# Stepwise mutation of a nanobody against an SH3 domain-containing protein

Target, an SH3 domain-containing protein from Pseudonocardiaceae: MESSRIFAALGTVAAVLTWVNPPVAVAEPAGKEVPAAAACRQHAHSAKDPFNNGYPSKGSVPVRSAGPYADCRIDGYIDDSTRLHYHCYTTNDHGNTWTWVRVVGENIAGWVWDNNLKGNGSAVRC

Starting nanobody, numbered sequentially: DVQLVESGGGLVQPGGSLRLSCAASESSFLSYTVAWYRQGPGEQRELVAVIYFLGSTLYADSVKGRFTISRDNAKNMVYLLMSNLRPEDTAVYYCNRGKGQPWGQGTQVTVSS

Modelled complex:
């Protein structure tokens, strides 16, 4: 039943193939001890890095648009065949680096933990 | 776990050239992005050059046209060829898999007039 998929398409356009069921999400870093006020929160980002041949390094990788934290809601999943533009990276309050990615050719973007990205994400700081 | 070891630093005159080397402790190096950073006296570390796992490169504006990053897949090495060196290029140079962590010991480059 498992199949390699990208984000589900919305709407009734029956012709769009979507995720049937996301595979088991890959691990993301457990938060290090932080102040209670340091839950999910957004970081600034911009398209500083021109590298647009990135890919997830795993078969099912969470994408989180609300902030570079495992506490942020998952907006969707991408797989290791999904071509990405790496925009820039940030370091969250736990000391982990996350890259803002955009799926090439689609309006899907968000933070991905760098260990789930080929090349360990963007080398350019946001 | 993978350590990258910098080498090839030294003393060079302005206008000279120097090639830095970045070697992985393990042989599965080929799929990694590698970046060079530098830190001058009293300065923060700054990105110098990147070679992504597919070979695309990125350079800091201060070194474009003078520095070249390259990869030798057969030797599992990444090089930074520095040409037309200037005193402001004096720094400890570090290589790693991007974002500057983990930091190695670095290799000192001194450009002295």
């Amino acid at each position: 039943m498992e199949s390699s998929r990208i984000f589900a398409a919305l709407g009734t356009v029956a012709a769009v193939l979507t995720w049937v069921n996301p595979p088991v999400a890959v691990a993301e870093p457990a938060g290090k001890e932080v102040p209670a006020a340091a839950a999910c929160r957004q970081h600034a980002h911009s398209a500083k890095d021109p590298f647009n041949n990135g890919y997830p390094s795993k078969g099912s990788v969470p994408v989180r648009s609300a902030g570079p934290y495992a506490d942020c809601r998952i907006d969707g999943y991408i797989d290791d065949s999904t071509r990405l533009h790496y925009h820039c990276y940030t370091t969250n309050d736990h000391g982990n680096t996350w890259t803002w990615v955009r799926v090439v050719g689609e309006n899907i973007a968000g933070w991905v933990w760098d260990n789930n990205l080929k090349g360990n994400g963007s080398a350019v700081r946001c | 776990d993978v350590q990258l070891v910098e080498s090839g630093g030294g003393l060079v005159q302005p206008g000279g050239s120097l090639r830095l080397s970045c070697a992985a402790s393990e042989s599965s190096f080929l799929s990694y992005t590698v970046a060079w950073y530098r830190q001058g006296p009293g300065e923060q570390r700054e990105l110098v050059a990147v070679i992504y796992f597919l070979g695309s490169t990125l350079y800091a504006d201060s070194v474009k046209g003078r520095f070249t990053i390259s990869r030798d897949n057969a030797k599992n090495m990444v090089y930074l060829l520095m040409s037309n060196l200037r005193p402001e290029d004096t720094a400890v140079y570090y290589c790693n898999r991007g974002k500057g962590q983990p930091w190695g010991q670095g290799t000192q480059v001194t450009v002295s007039s």

All structures and binding outcomes were predicted by computer rather than measured.

## Round 1

Three binder mutations were combined: threonine 33 to leucine (CDR1), and tyrosine 52 to isoleucine and phenylalanine 53 to aspartate (CDR2). On the target, Thr33 had hydrogen-bonded to the Gly119 backbone, Tyr52 had engaged Asp49, Phe51 and Ala123, and Phe53 had touched Phe51, Lys118 and Gly119.

The outcome was a large predicted loss of binding. No reliable complex emerged, possibly because two aromatic rings had been removed together.

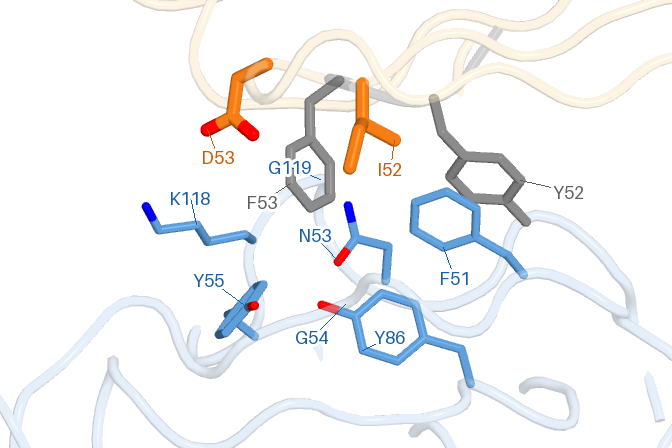
Binder Ile52 and Asp53 near target Phe51 and Lys118, with old side chains gray, new ones orange and target residues blue. The close-ups each come from a single predicted structure, whose polar contacts are dashed; the description keeps to bonds found in a majority of the models.

## Round 2

The binder's valine 50 to isoleucine (CDR2) was paired with arginine 97 to phenylalanine (CDR3). Val50 had rested against target Ala123; Arg97 had no persistent contact.

This variant was a weaker predicted binder than the template, still the starting design. Ile50 kept its contact and Phe97 gained none, but hydrogen bonds to the target's Gly119 and Ala123 backbones disappeared. Either bulky replacement may have shifted the fit.

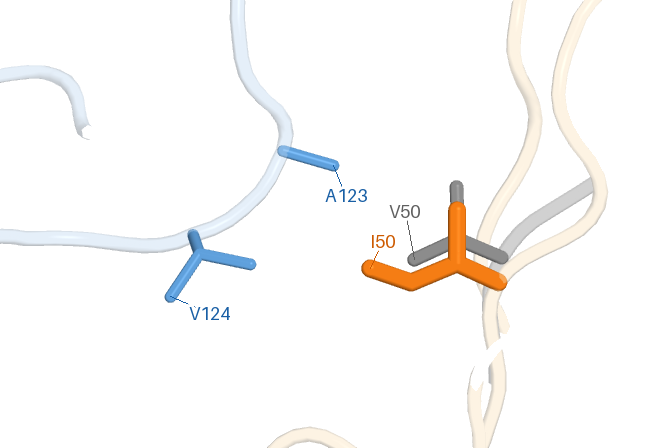
Valine 50 to isoleucine beside target Ala123 and Val124.

## Round 3

CDR2 received valine 50 to tyrosine, tyrosine 52 to asparagine and phenylalanine 53 to valine. The original residues had spanned target Ala123, Asp49, Phe51, Lys118 and Gly119.

With these mutations, the target was expected to be held far more weakly. The binder's placement was uncertain, suggesting that a new ring at 50 could not replace those removed.

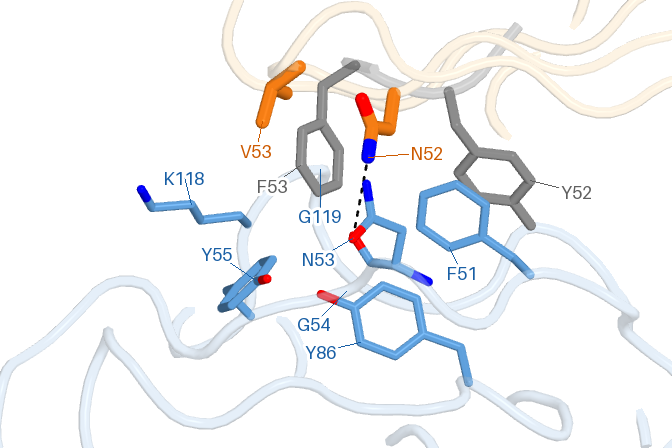
Tyrosine 52 to asparagine and phenylalanine 53 to valine near target Phe51 and Lys118.

## Round 4

The CDR2 mutations were tyrosine 52 to histidine, serine 56 to lysine and leucine 58 to arginine. Tyr52 had hydrogen-bonded to target Asp49, while Ser56 and Leu58 had touched target Phe51 and Pro50, respectively.

They left the nanobody a much weaker predicted binder, without a dependable binding geometry. Histidine's shorter reach, or positive charges beside a nonpolar patch, could have been responsible.

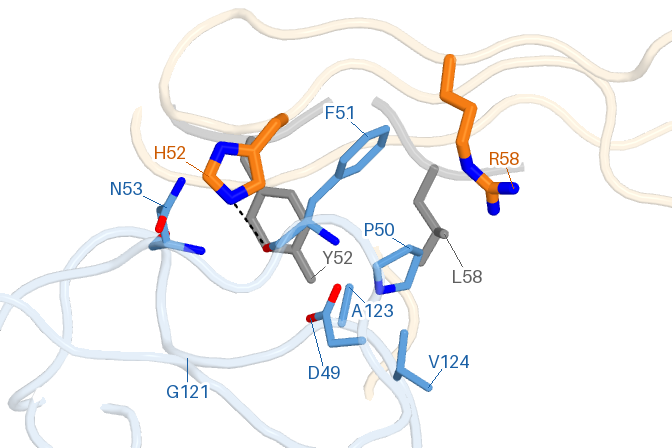
Tyrosine 52 to histidine and leucine 58 to arginine near target Asp49, Pro50 and Phe51.

## Round 5

Threonine 33 to isoleucine accompanied tyrosine 52 to histidine. These binder residues had hydrogen-bonded to the target's Gly119 and Ala123 backbones, respectively.

The pair was judged likely to bind far worse, and no trustworthy complex formed. Both mutations removed a hydroxyl, though their effects could not be separated.

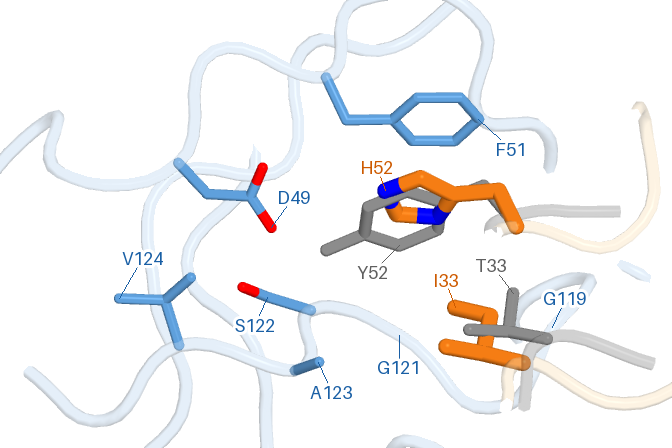
Binder Ile33 and His52 near target Asp49, Gly119 and Ala123.

## Round 6

Serine 56 to lysine was tested alone, at a CDR2 position touching target Phe51.

The result was a predicted loss of binding. Lys56 still touched that ring, while binder Thr33 lost its hydrogen bond. A long, positive side chain perhaps fitted poorly here.

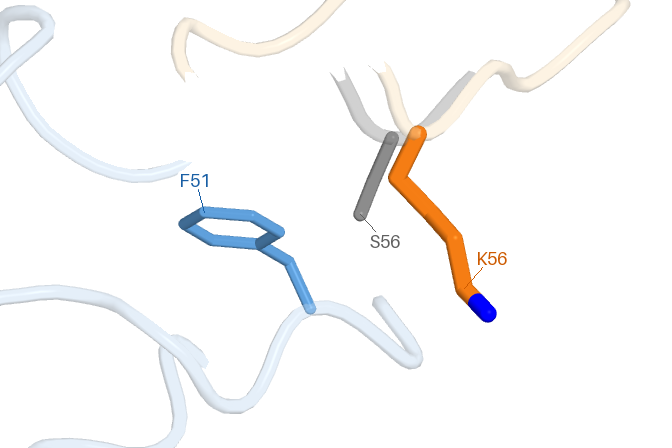
Serine 56 to lysine beside target Phe51.

## Round 7

In CDR2, leucine 54 was mutated to asparagine. The leucine had lain against target Asn53.

This variant was predicted to bind far more strongly and became the template. Asn54 touched target Phe51 instead, and a small polar residue may have suited this loop better. The contacts did not explain the size of the gain, particularly as binder Thr33 again lost its hydrogen bond.

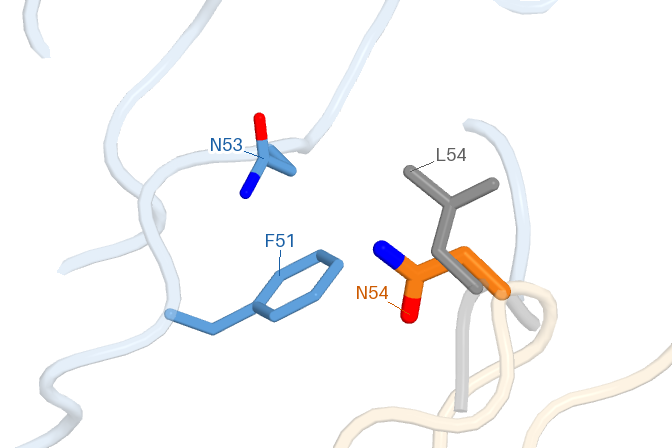
Leucine 54 to asparagine near target Phe51 and Asn53.

## Round 8

CDR2 received tyrosine 52 to arginine, phenylalanine 53 to isoleucine and serine 56 to arginine. All three original residues had touched target Phe51.

The modelled hold on the target became far weaker, with no credible placement. Flexible or branched side chains probably substituted poorly for flat rings against that phenylalanine.

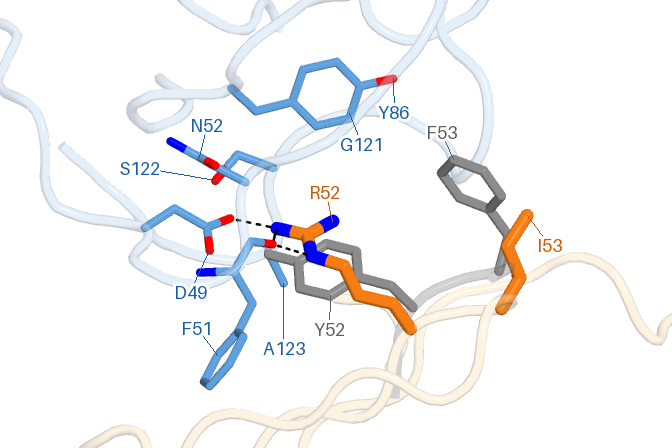
Tyrosine 52 to arginine and phenylalanine 53 to isoleucine near target Asp49 and Phe51.

## Round 9

Threonine 33 to leucine was combined with tyrosine 52 to lysine. On the target, Thr33 had touched Gly119, and Tyr52 had engaged Asp49, Phe51 and Ala123.

The mutations left a much poorer predicted binder whose position was unresolved. Offering target Asp49 an opposite charge was apparently not enough.

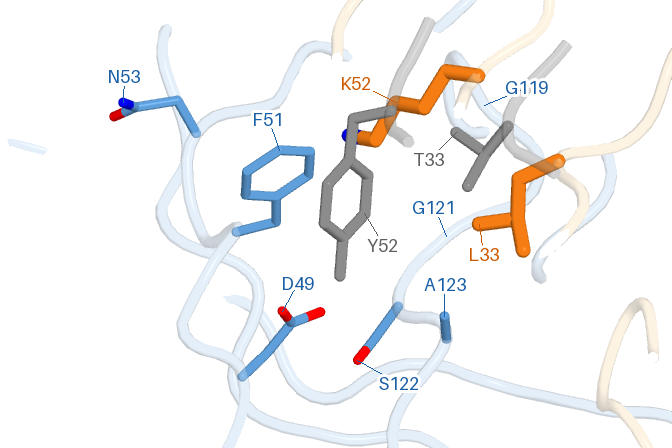
Binder Leu33 and Lys52 near target Asp49, Phe51 and Gly119.

## Round 10

The binder received threonine 33 to histidine and phenylalanine 53 to tyrosine. Both original residues had touched target Gly119, and Phe53 also reached target Phe51 and Lys118.

The variant was rated a probable improvement and became the template. His33 touched target Phe51 and Gly119 and hydrogen-bonded to the Gly121 backbone. Tyr53 kept the phenylalanine's contacts and added a hydrogen bond to the target's Asn53 backbone, although binder Tyr52 lost its bond to Ala123. Polar rings plausibly helped by combining packing with hydrogen bonding, but neither mutation was tested alone.

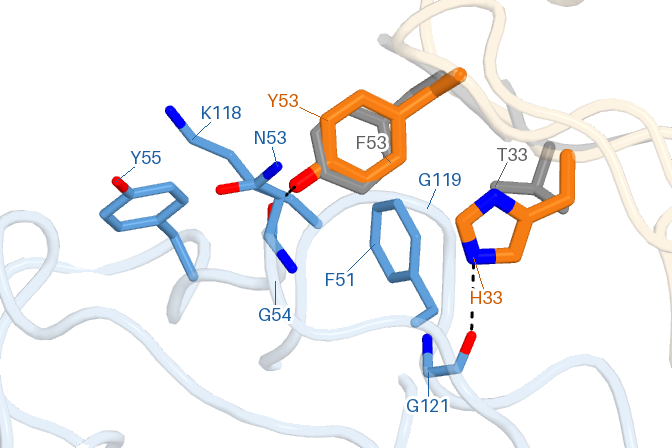
Threonine 33 to histidine and phenylalanine 53 to tyrosine near target Phe51, Asn53 and Gly121.

## Round 11

Tyrosine 52 to isoleucine was made alone. This binder tyrosine had packed against target Asp49 and Phe51 and hydrogen-bonded to the aspartate.

The outcome was a large computed loss of binding, with no reliable complex. This isolated the importance of Tyr52, presumably for its ring and hydroxyl, and could account for much of the earlier losses involving it.

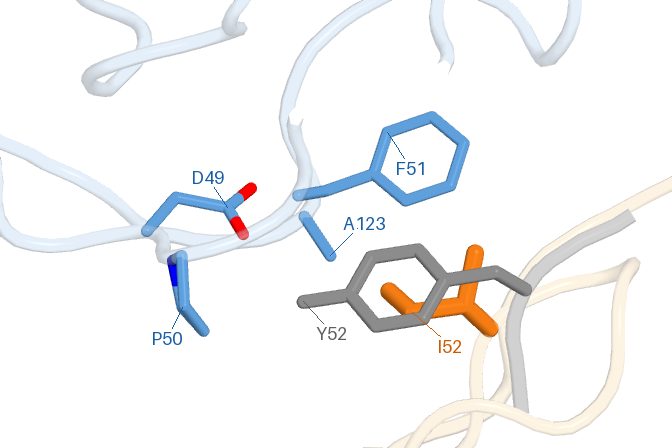
Tyrosine 52 to isoleucine near target Asp49 and Phe51.

## Round 12

In CDR3, lysine 99 was mutated to threonine. The lysine had packed against target Tyr89 and Thr97, formed a salt bridge with Asp114, and hydrogen-bonded to Tyr89 and the Asn120 and Ser122 backbones.

This variant was a far weaker predicted binder than the template. Thr99 kept the packing and hydrogen-bonded to target Thr97 and Asp114, but lost the lysine's salt bridge and hydrogen bonds. These changes alone did not establish the cause.

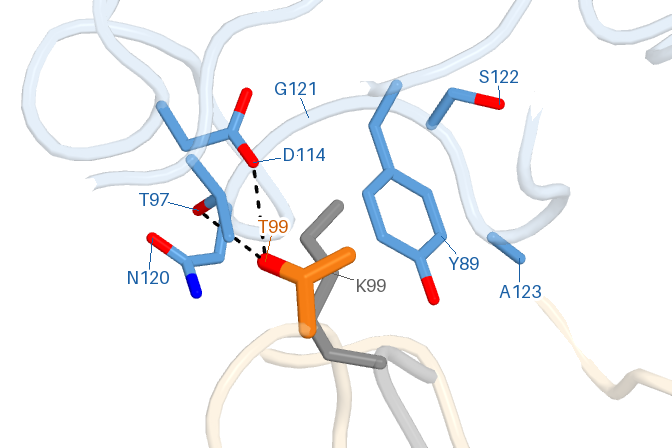
Lysine 99 to threonine near target Tyr89, Thr97 and Asp114.

## Round 13

Lysine 99, still bridging to target Asp114 in the template, was next mutated to proline.

The target was expected to be held about equally tightly, and the lysine was retained. Pro99 touched only target Tyr89, so the salt bridge appeared dispensable. New hydrogen bonds, from binder Tyr37 to the target's Ala123 backbone and from the binder's Arg97 backbone to target Asn120, may have compensated in a way that threonine did not.

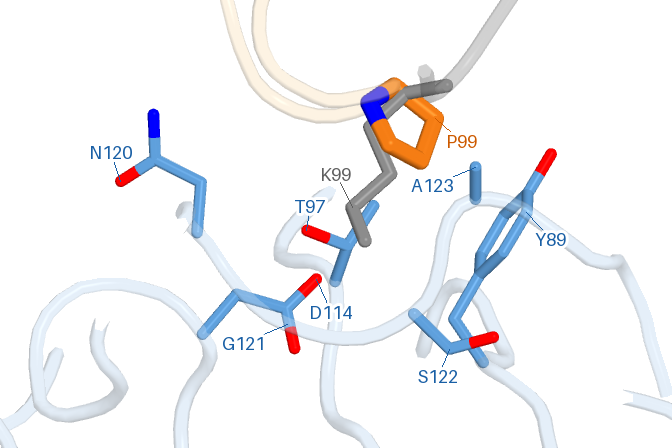
Lysine 99 to proline near target Tyr89 and Asp114.

## Round 14

Serine 28 to isoleucine (CDR1) joined glycine 98 to valine and glutamine 101 to threonine (CDR3). Only Gly98 had met the target, grazing Tyr89, Ser122 and Ala123.

The mutations left a stronger predicted binder, which became the template. Val98 packed against target Ala123, while Ile28 and Thr101 made no lasting contact. The added nonpolar packing was a plausible cause, though effects on loop shape from any of the three remained possible.

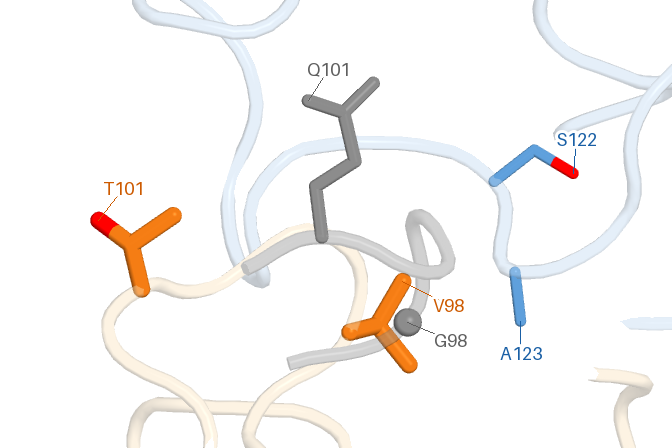
Glycine 98 to valine and glutamine 101 to threonine, with target Ser122 and Ala123.

## Round 15

Serine 56, by then only brushing target Phe51, was mutated to aspartate in CDR2.

The change was predicted to be roughly neutral and was not kept. Asp56 packed against target Phe51 and hydrogen-bonded to target Asn53. The cost of stripping water from its charge may have offset these contacts.

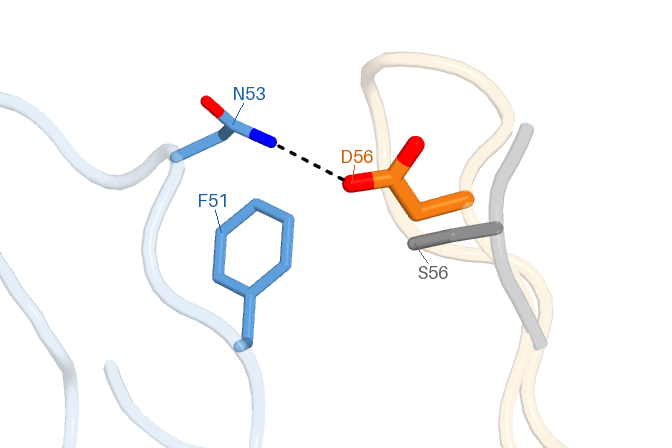
Serine 56 to aspartate near target Phe51 and Asn53.

## Round 16

The binder received histidine 33 to asparagine, asparagine 54 to glycine and leucine 58 to phenylalanine. His33 had engaged target Phe51, Gly119 and Gly121, Asn54 had touched Phe51, and Leu58 had touched Pro50.

The outcome was a large predicted loss of binding. Asn33 hydrogen-bonded to the target's Gly119 backbone, Gly54 made no stable contact, and Phe58 additionally reached target Val124. Positions 33 and 54 both lost touch with target Phe51, which may have outweighed the new contacts.

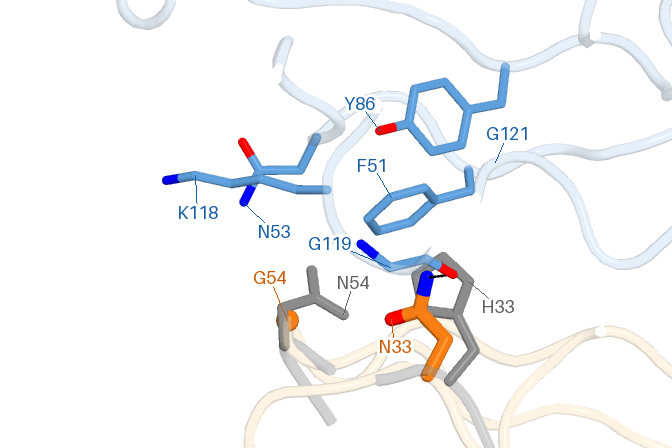
Histidine 33 to asparagine and asparagine 54 to glycine near target Phe51 and Gly119.

## Final design and target preferences

The best design, from round 14, combined Ile28, His33, Tyr53, Asn54, Val98 and Thr101. It had a confidently modelled interface and far stronger predicted binding than the starting nanobody.

Final sequence: DVQLVESGGGLVQPGGSLRLSCAASESIFLSYHVAWYRQGPGEQRELVAVIYYNGSTLYADSVKGRFTISRDNAKNMVYLLMSNLRPEDTAVYYCNRVKGTPWGQGTQVTVSS

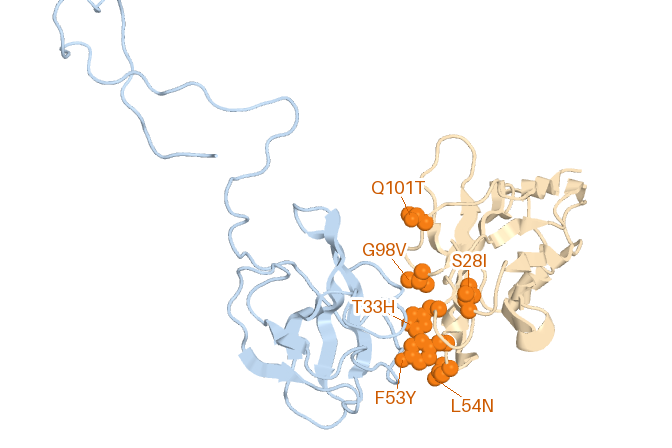
The final complex, with the target pale blue, the binder pale orange and mutated side chains as orange spheres.

The predictions favored surrounding the target's Phe51 with rings able to hydrogen-bond: binder Tyr52, reaching target Asp49, and the His33 and Tyr53 pair, reaching target backbone. They also preferred asparagine to leucine at binder position 54. The best design placed nonpolar Val50 and Val98 against target Ala123, and Leu58 against target Pro50. At binder position 99, lysine suited target Tyr89 and Asp114, although proline performed comparably.

The predictions disfavored lysine at binder position 56, threonine at 99 and, most consistently, any tested replacement of Tyr52.